Biochemist: The target is Bacterial toxin 28 domain-containing protein, with this sequence: MKAANKIKYIESLLTPAQKKSIKRIDNNIQDHLTDGDFSGTKRDLEGNPVPKKGQPGKYWNHLDEMLNTYQSLNNSTRSIENSLTNPNLDKKVRVYLESKLKEANLQINKIEDLFDDYGGIQNWIKK

The starting minibinder is: DRELARLTRDKTRTIRELRRAYRRLRRAQRHGAGPGSPEGRAHRQALRERAAARRAYKRYVSSQ

The predicted pose of the binder on its target:
């Protein structure tokens, strides 16, 4: 069985809540945690935001997007952690969720590290 | 330890000032402020003060 087919099978065993959390993690990593998202956030923190091409005086707000992504990752990991408290969880599902949790936590740590020089991410989170 | 307390207060104050200066800069940019605006200069100064407070804290802690 190809690795892709094994993953499809495991994914068929997930609850809707588990699928939602996994999808949010995967989408955040793919679409919102590129090298450009990190460098753009650092530029915002340094007061040098990326200008929007073709729009004089308009700037991207990578910092707000990064903070939203950070909160989304934390919400998703909390949901996965709750799933992992079930002692009857299928063993293959448990291993899969633990792998996703590890992947998300690496990104959470990377985001937190970005803010260390600027007073720590908690000082930048709205409300 | 009075010096540690002072350095911690400076660290905290400069973080707050950096956040405030950042917010003012982004507001000014939405209203067309250019690269050399007063808000840009204030933000760069807040960055310098934050860095200095962080360096002073780290020097003191590593010397203990």
């Amino acid at each position: 069985m190809k690795a892709a087919n094994k993953i499809k099978y495991i994914e068929s065993l997930l609850t809707p809540a588990q699928k939602k959390s996994i999808k949010r993690i995967d989408n955040n990593i793919q679409d919102h945690l590129t090298d450009g998202d990190f460098s753009g956030t650092k530029r915002d923190l340094e007061g040098n935001p990326v200008p929007k091409k073709g729009q004089p005086g308009k700037y991207w707000n990578h910092l707000d997007e990064m903070l939203n992504t950070y909160q989304s990752l934390n919400n998703s990991t909390r949901s996965i952690e709750n799933s992992l408290t079930n002692p009857n969880l299928d063993k293959k599902v448990r291993v899969y969720l633990e792998s996703k949790l590890k992947e998300a936590n690496l990104q959470i740590n990377k985001i937190e590290d970005l803010f260390d020089d600027y007073g720590g991410i908690q000082n930048w989170i709205k409300k | 330890d009075r010096e540690l307390a002072r350095l911690t207060r400076d660290k905290t104050r400069t973080i707050r000032e950096l956040r405030r200066a950042y917010r003012r800069l982004r507001r000014a940019q939405r209203h067309g402020a250019g690269p050399g605006s007063p808000e840009g200069r204030a933000h760069r100064q807040a960055l310098r003060e934050r860095a200095a407070a962080r360096r002073a804290y780290k020097r003191y802690v590593s010397s203990q």

Structural biologist: None of these binders has been made or assayed, so the structures and binding effects are all predictions.

Biochemist: Suppose someone swaps in R50→Y on the binder. Is that an upgrade for binding?

Structural biologist: Yes, a predicted upgrade. On helix 2, the arginine only grazes target residues D116 to G119. Tyrosine packs against target Y118 and G119 and hydrogen-bonds to the G119 backbone, so a ring probably fits this loop better. Contacts shift elsewhere too: binder Y22 gains hydrogen bonds to target N61 and D64, while binder R26 loses its salt bridge to target D44. This variant becomes the parent sequence.

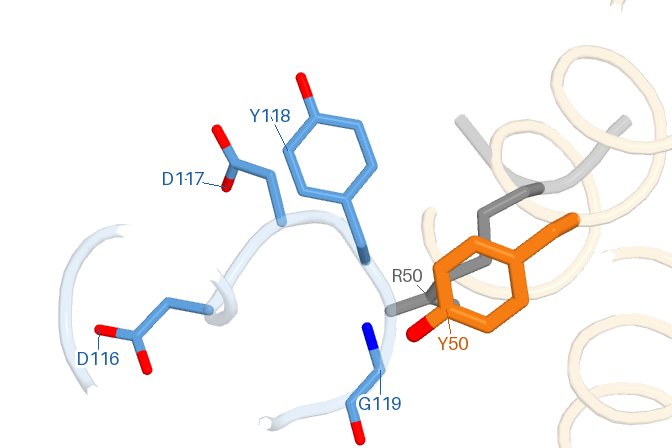
R50→Y, with the old side chain in gray, the new one in orange, and target D116, D117, Y118 and G119 in blue. Here and below, any dashes link polar atoms that lie close in one sampled model; only those that persist from model to model count as bonds in the text.

Biochemist: How does P35→N change binding?

Structural biologist: It leaves predicted binding as is. The proline, in the binder's loop, rests on target Y59. Asparagine keeps that contact and adds hydrogen bonds involving target N48, P49 and Y59. These may merely replace bonds to water, which would bring little net gain. The parent sequence stays.

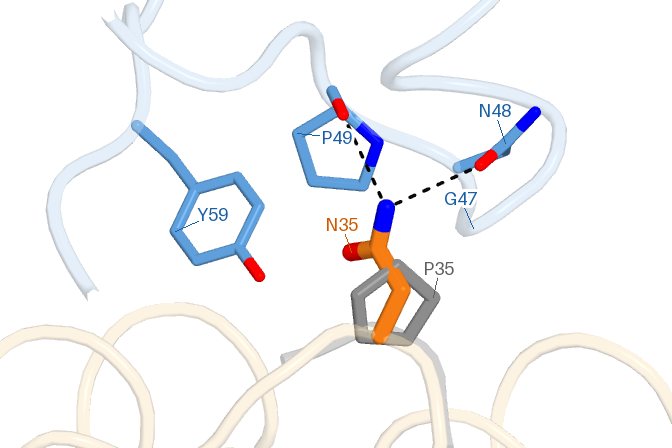
P35→N beside target G47, N48, P49 and Y59.

Biochemist: True or false: with R26→N, the binder no longer binds as well as the parent sequence.

Structural biologist: True, it is predicted to bind less well. Arginine on helix 1 lies against target N61, whereas asparagine hydrogen-bonds to target N61 and D64. The long side chain's reach and packing seem to be worth more than those new bonds, so R26 stays.

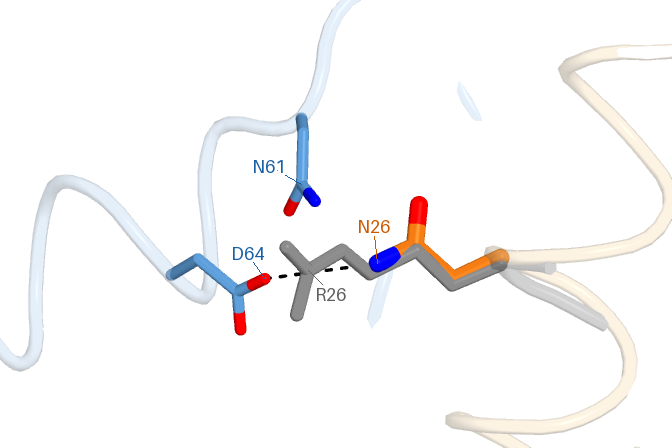
R26→N with target N61 and D64.

Biochemist: Would swapping in L25→F be an upgrade?

Structural biologist: Yes, a large one in the predictions. Leucine on helix 1 meets only target G47, while phenylalanine spans G47 and P49. Glycine leaves its backbone accessible and proline offers a nonpolar ring, so the pair plausibly suits a flat aromatic face. Binder R44 also gains a hydrogen bond to the target G47 backbone. F25 joins the parent sequence.

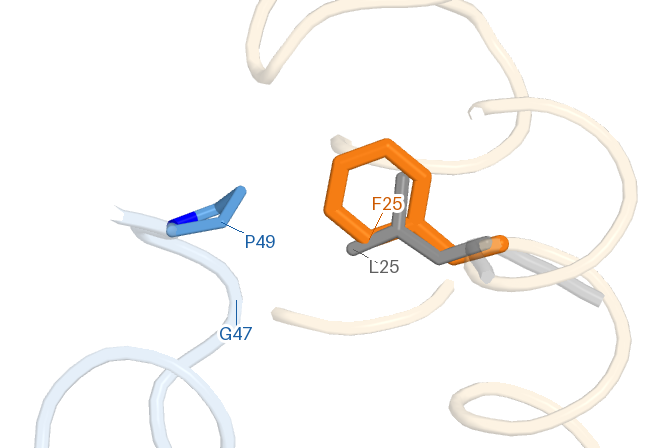
L25→F beside target G47 and P49.

Biochemist: Briefly, what do Q29→N and L47→V do together?

Structural biologist: They sharply erode predicted binding. Position 29 on helix 1 still touches target Y59, but valine on helix 2 keeps only target E46, where leucine also reaches Y118. Binder F25 and Y50 lose some packing as well. Shortening these side chains may loosen the wider interface, though neither swap can be blamed alone. Both are dropped.

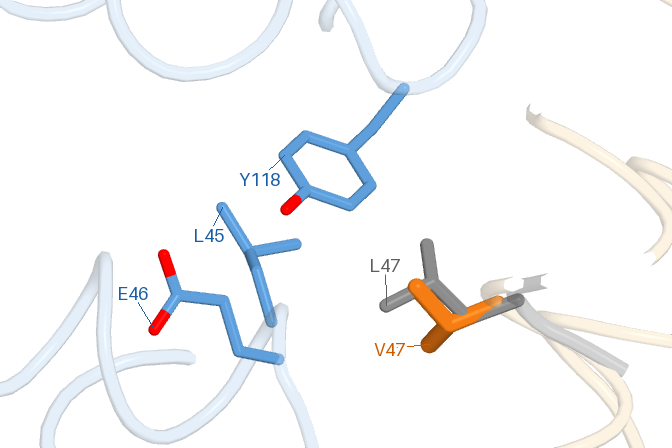
L47→V with target L45, E46 and Y118.

Biochemist: True or false: Y50→F leaves the binder weaker than the parent sequence.

Structural biologist: False; it is expected to bind just as well. Phenylalanine lacks the hydroxyl and loses the hydrogen bond to the target G119 backbone, yet still sits against target Y118 and G119. That suggests the ring does the useful work. The parent sequence keeps Y50.

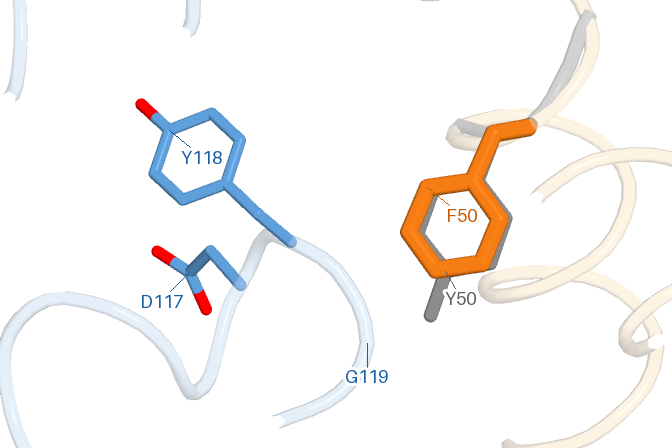
Y50→F beside target D117, Y118 and G119.

Biochemist: Suppose R26→T and P35→T go in together. Is that an upgrade?

Structural biologist: No, a large predicted downgrade. In the current parent sequence, R26 hydrogen-bonds to the target W60 backbone and packs against N61, which threonine hardly reaches. In the binder's loop, T35 keeps target Y59 and adds P49. Lost reach at 26 would fit the asparagine result, but this pair doesn't isolate it. Neither swap is kept.

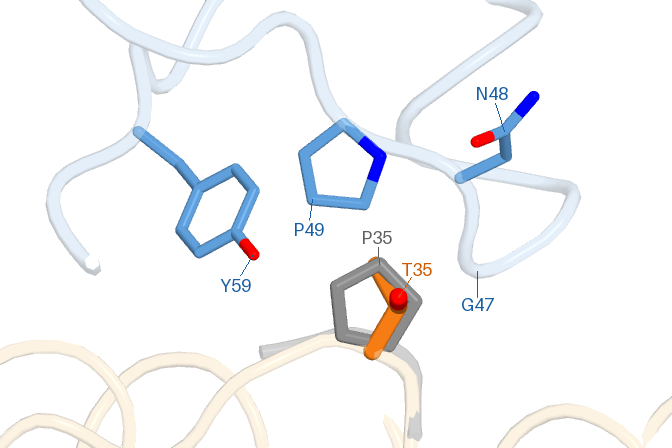
P35→T with target G47, N48, P49 and Y59.

Biochemist: How does R19→V combined with Q29→L change binding?

Structural biologist: It boosts predicted binding. Both sit on helix 1. Valine gives up arginine's hydrogen bond to the target N123 backbone but stays against W124, and leucine takes over glutamine's contact with target Y59. Binder I15 also picks up target W124. Nonpolar side chains may suit these aromatic partners better, though the credit can't be divided. Both enter the parent sequence.

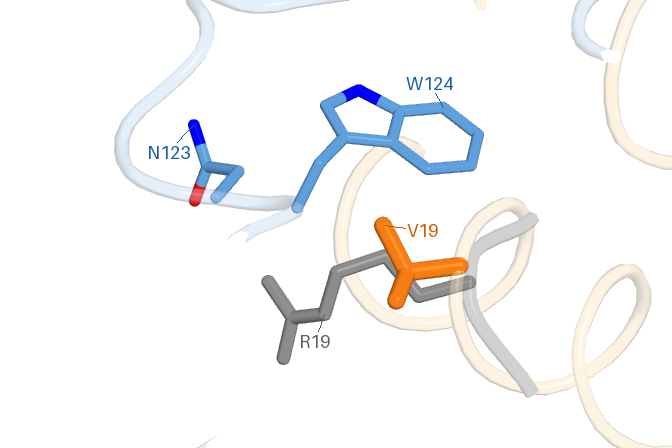
R19→V beside target N123 and W124.

Biochemist: True or false: with L18→F, binding falls below that of the parent sequence.

Structural biologist: False; computed binding is about equal. Leucine on helix 1 contacts target W124, and phenylalanine extends to Y118 too. Meanwhile, binder I15 loses touch with target W124, so the bigger ring may just redistribute the packing. L18 stays.

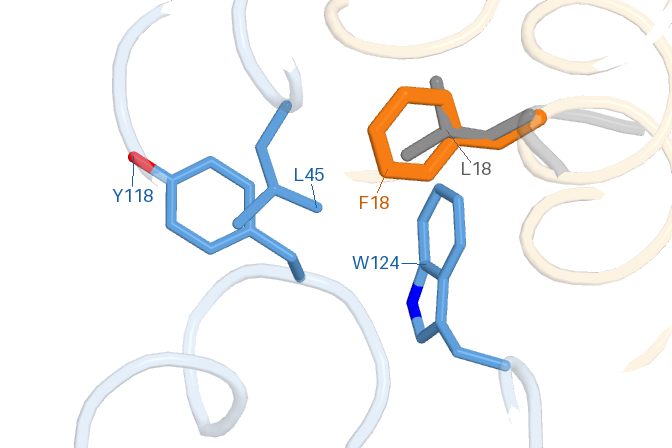
L18→F with target L45, Y118 and W124.

Biochemist: Would R26→Q plus H43→Y be an upgrade?

Structural biologist: No, more of a wash in the predictions. Glutamine loses the bond to the target W60 backbone, but still packs against N61 and hydrogen-bonds to it. On helix 2, tyrosine preserves histidine's bond to the target L45 backbone and adds packing there. Glutamine may be long enough to stand in for arginine, or the swaps may offset each other. Neither is carried forward.

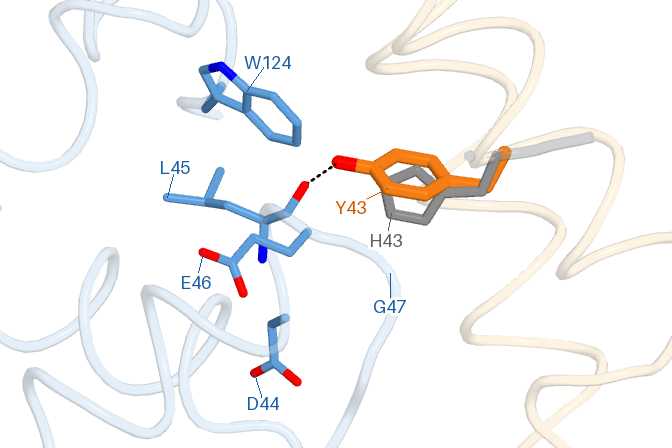
H43→Y among target D44, L45, E46, G47 and W124.

Biochemist: In short, what happens with L18→F and F25→L together?

Structural biologist: Modelled binding stays as is. L25 loses target P49 and only brushes G47, while F18 adds target Y118 and binder H43 gains contacts with target E46 and G47. Given the earlier benefit of F25, this is surprising. The added contacts might compensate, but they don't clearly explain it. The parent sequence keeps L18 and F25.

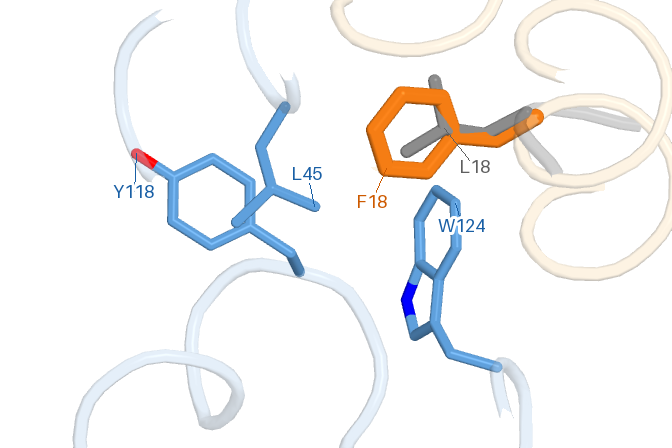
L18→F beside target L45, Y118 and W124.

Biochemist: True or false: with P35→Y and R54→Y, the binder no longer matches the parent sequence for binding.

Structural biologist: False; it is predicted to bind just as well. Y35 trades packing against target P49 and Y59 for N48, and its backbone hydrogen-bonds to target Y59. On helix 2, Y54 gives up the salt bridge to target D117 and finds no lasting partner. That bridge may matter little, unless the loop swap hides its loss. Both are set aside.

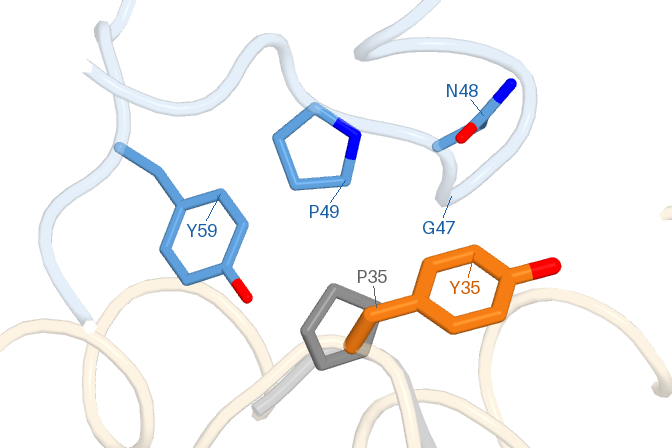
P35→Y with target G47, N48, P49 and Y59.

Biochemist: Suppose someone swaps in H43→Q and Y50→F. Does that upgrade binding?

Structural biologist: No, the prediction is a wash. Like histidine, glutamine bonds to the target L45 backbone and touches G47, and it also reaches the D44 backbone. F50 retains the ring packing without the bond to target G119. Each replacement seems to preserve what its position needs. The parent sequence is unchanged.

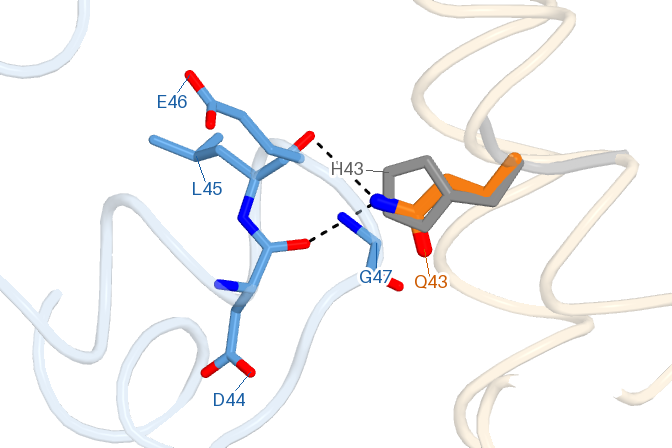
H43→Q beside target D44, L45, E46 and G47.

Biochemist: How does Y50→F alone affect binding, now that the parent sequence carries V19 and L29?

Structural biologist: It leaves predicted binding where it is. Again the hydrogen bond to target G119 goes while the ring stays against Y118 and G119, strengthening the inference that the hydroxyl is optional. Y50 remains.

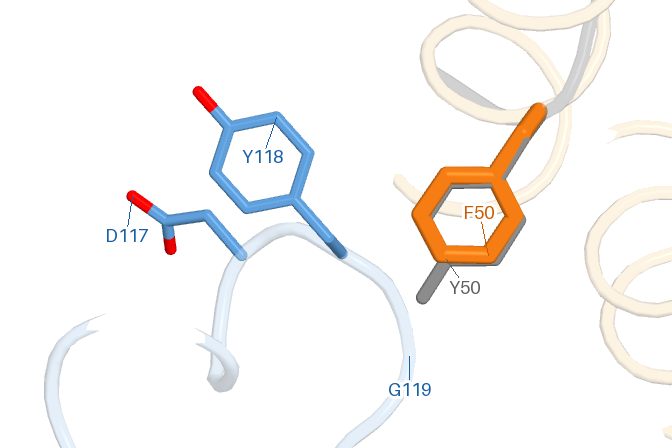
Y50→F with target D117, Y118 and G119.

Biochemist: True or false: the R26→S variant binds less well than the parent sequence.

Structural biologist: True, by prediction. Serine hydrogen-bonds to target N61 and D64, but gives up arginine's packing on N61 and its bond to the W60 backbone. Binder H43 also loses its hold on target L45 and G47. As with asparagine, new polar contacts apparently can't make up for a short side chain. R26 stays.

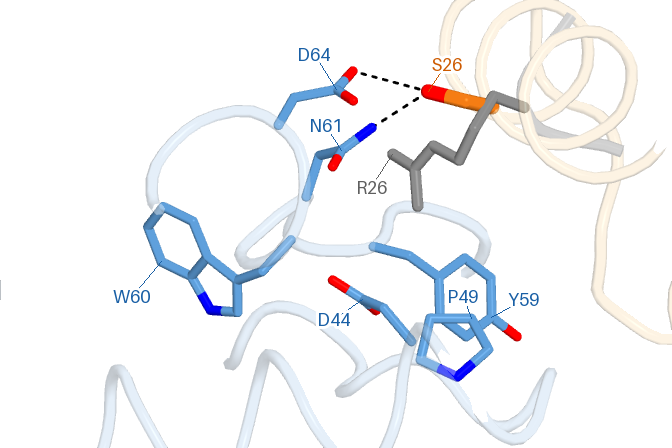
R26→S among target D44, P49, Y59, W60, N61 and D64.

Biochemist: Would I15→S be an upgrade?

Structural biologist: No, a computed wash. Isoleucine on helix 1 lies against target G119, N123 and W124. Serine loses that packing, but its backbone hydrogen-bonds to target N123, and binder L18 gains target Y118. Those adjustments may cover the loss. The parent sequence keeps I15.

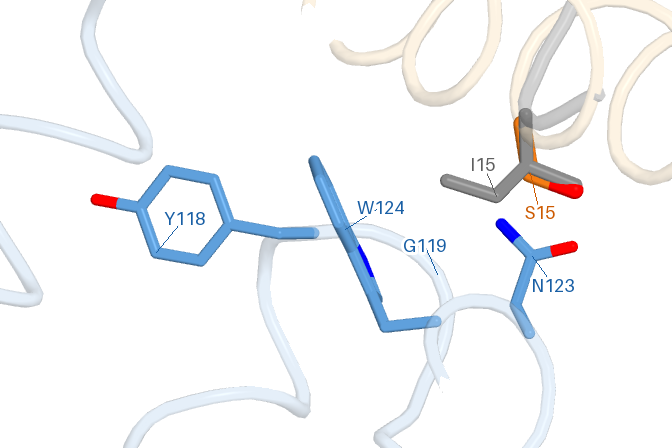
I15→S with target Y118, G119, N123 and W124.

Biochemist: What does R54→L do to binding?

Structural biologist: It leaves expected binding as is. The salt bridge to target D117 disappears, and leucine scarcely meets that residue. Surface salt bridges often add little because water already stabilizes both charges, which may be the case here. The swap isn't kept.

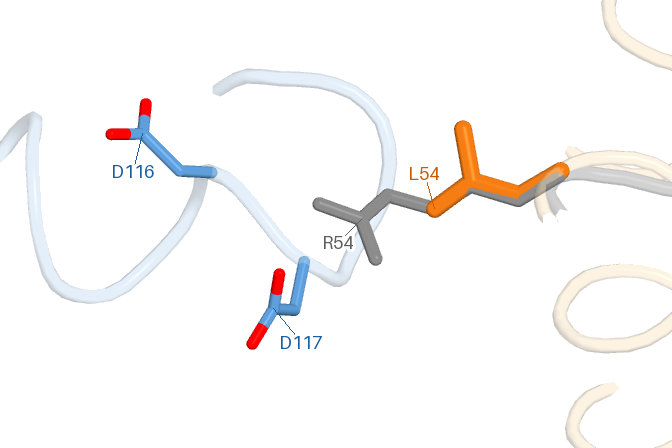
R54→L beside target D116 and D117.

Biochemist: Which design is best overall?

Structural biologist: The one carrying R19→V, L25→F, Q29→L and R50→Y. It is predicted to bind far better than the start, with a confidently modelled interface. Its sequence is: DRELARLTRDKTRTIRELVRAYRRFRRALRHGAGPGSPEGRAHRQALREYAAARRAYKRYVSSQ

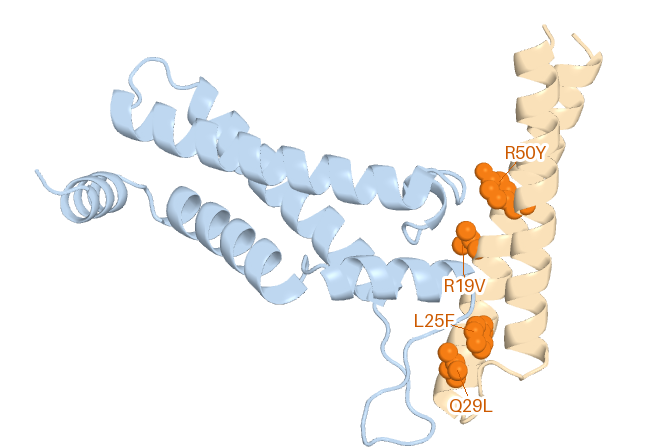
The final complex, with the target in pale blue, the binder in pale orange, and side chains that differ from the start as orange spheres.

Biochemist: So what does this target want from a binder?

Structural biologist: The predictions favor aromatic rings against its glycine-containing loops: tyrosine or phenylalanine at binder position 50 for target Y118 and G119, and phenylalanine at 25 for target G47 and P49, although leucine there is tolerated alongside F18. They also favor the nonpolar pair V19 and L29, facing target W124 and Y59, and a long polar side chain at 26 that packs against target N61. Arginine serves there, as does glutamine when paired with Y43.

In the final model, binder Y22 hydrogen-bonds to target N61 and D64, and binder R23 forms a salt bridge with D64, but no variant probes either. Every residue tried at binder position 43 can bond to the target L45 backbone, while positions 15, 18, 35 and 54 each tolerate change.

The predictions argue against short side chains at 26 and against shortening 29 and 47 together. Above all, they caution against giving up packing just to add hydrogen bonds.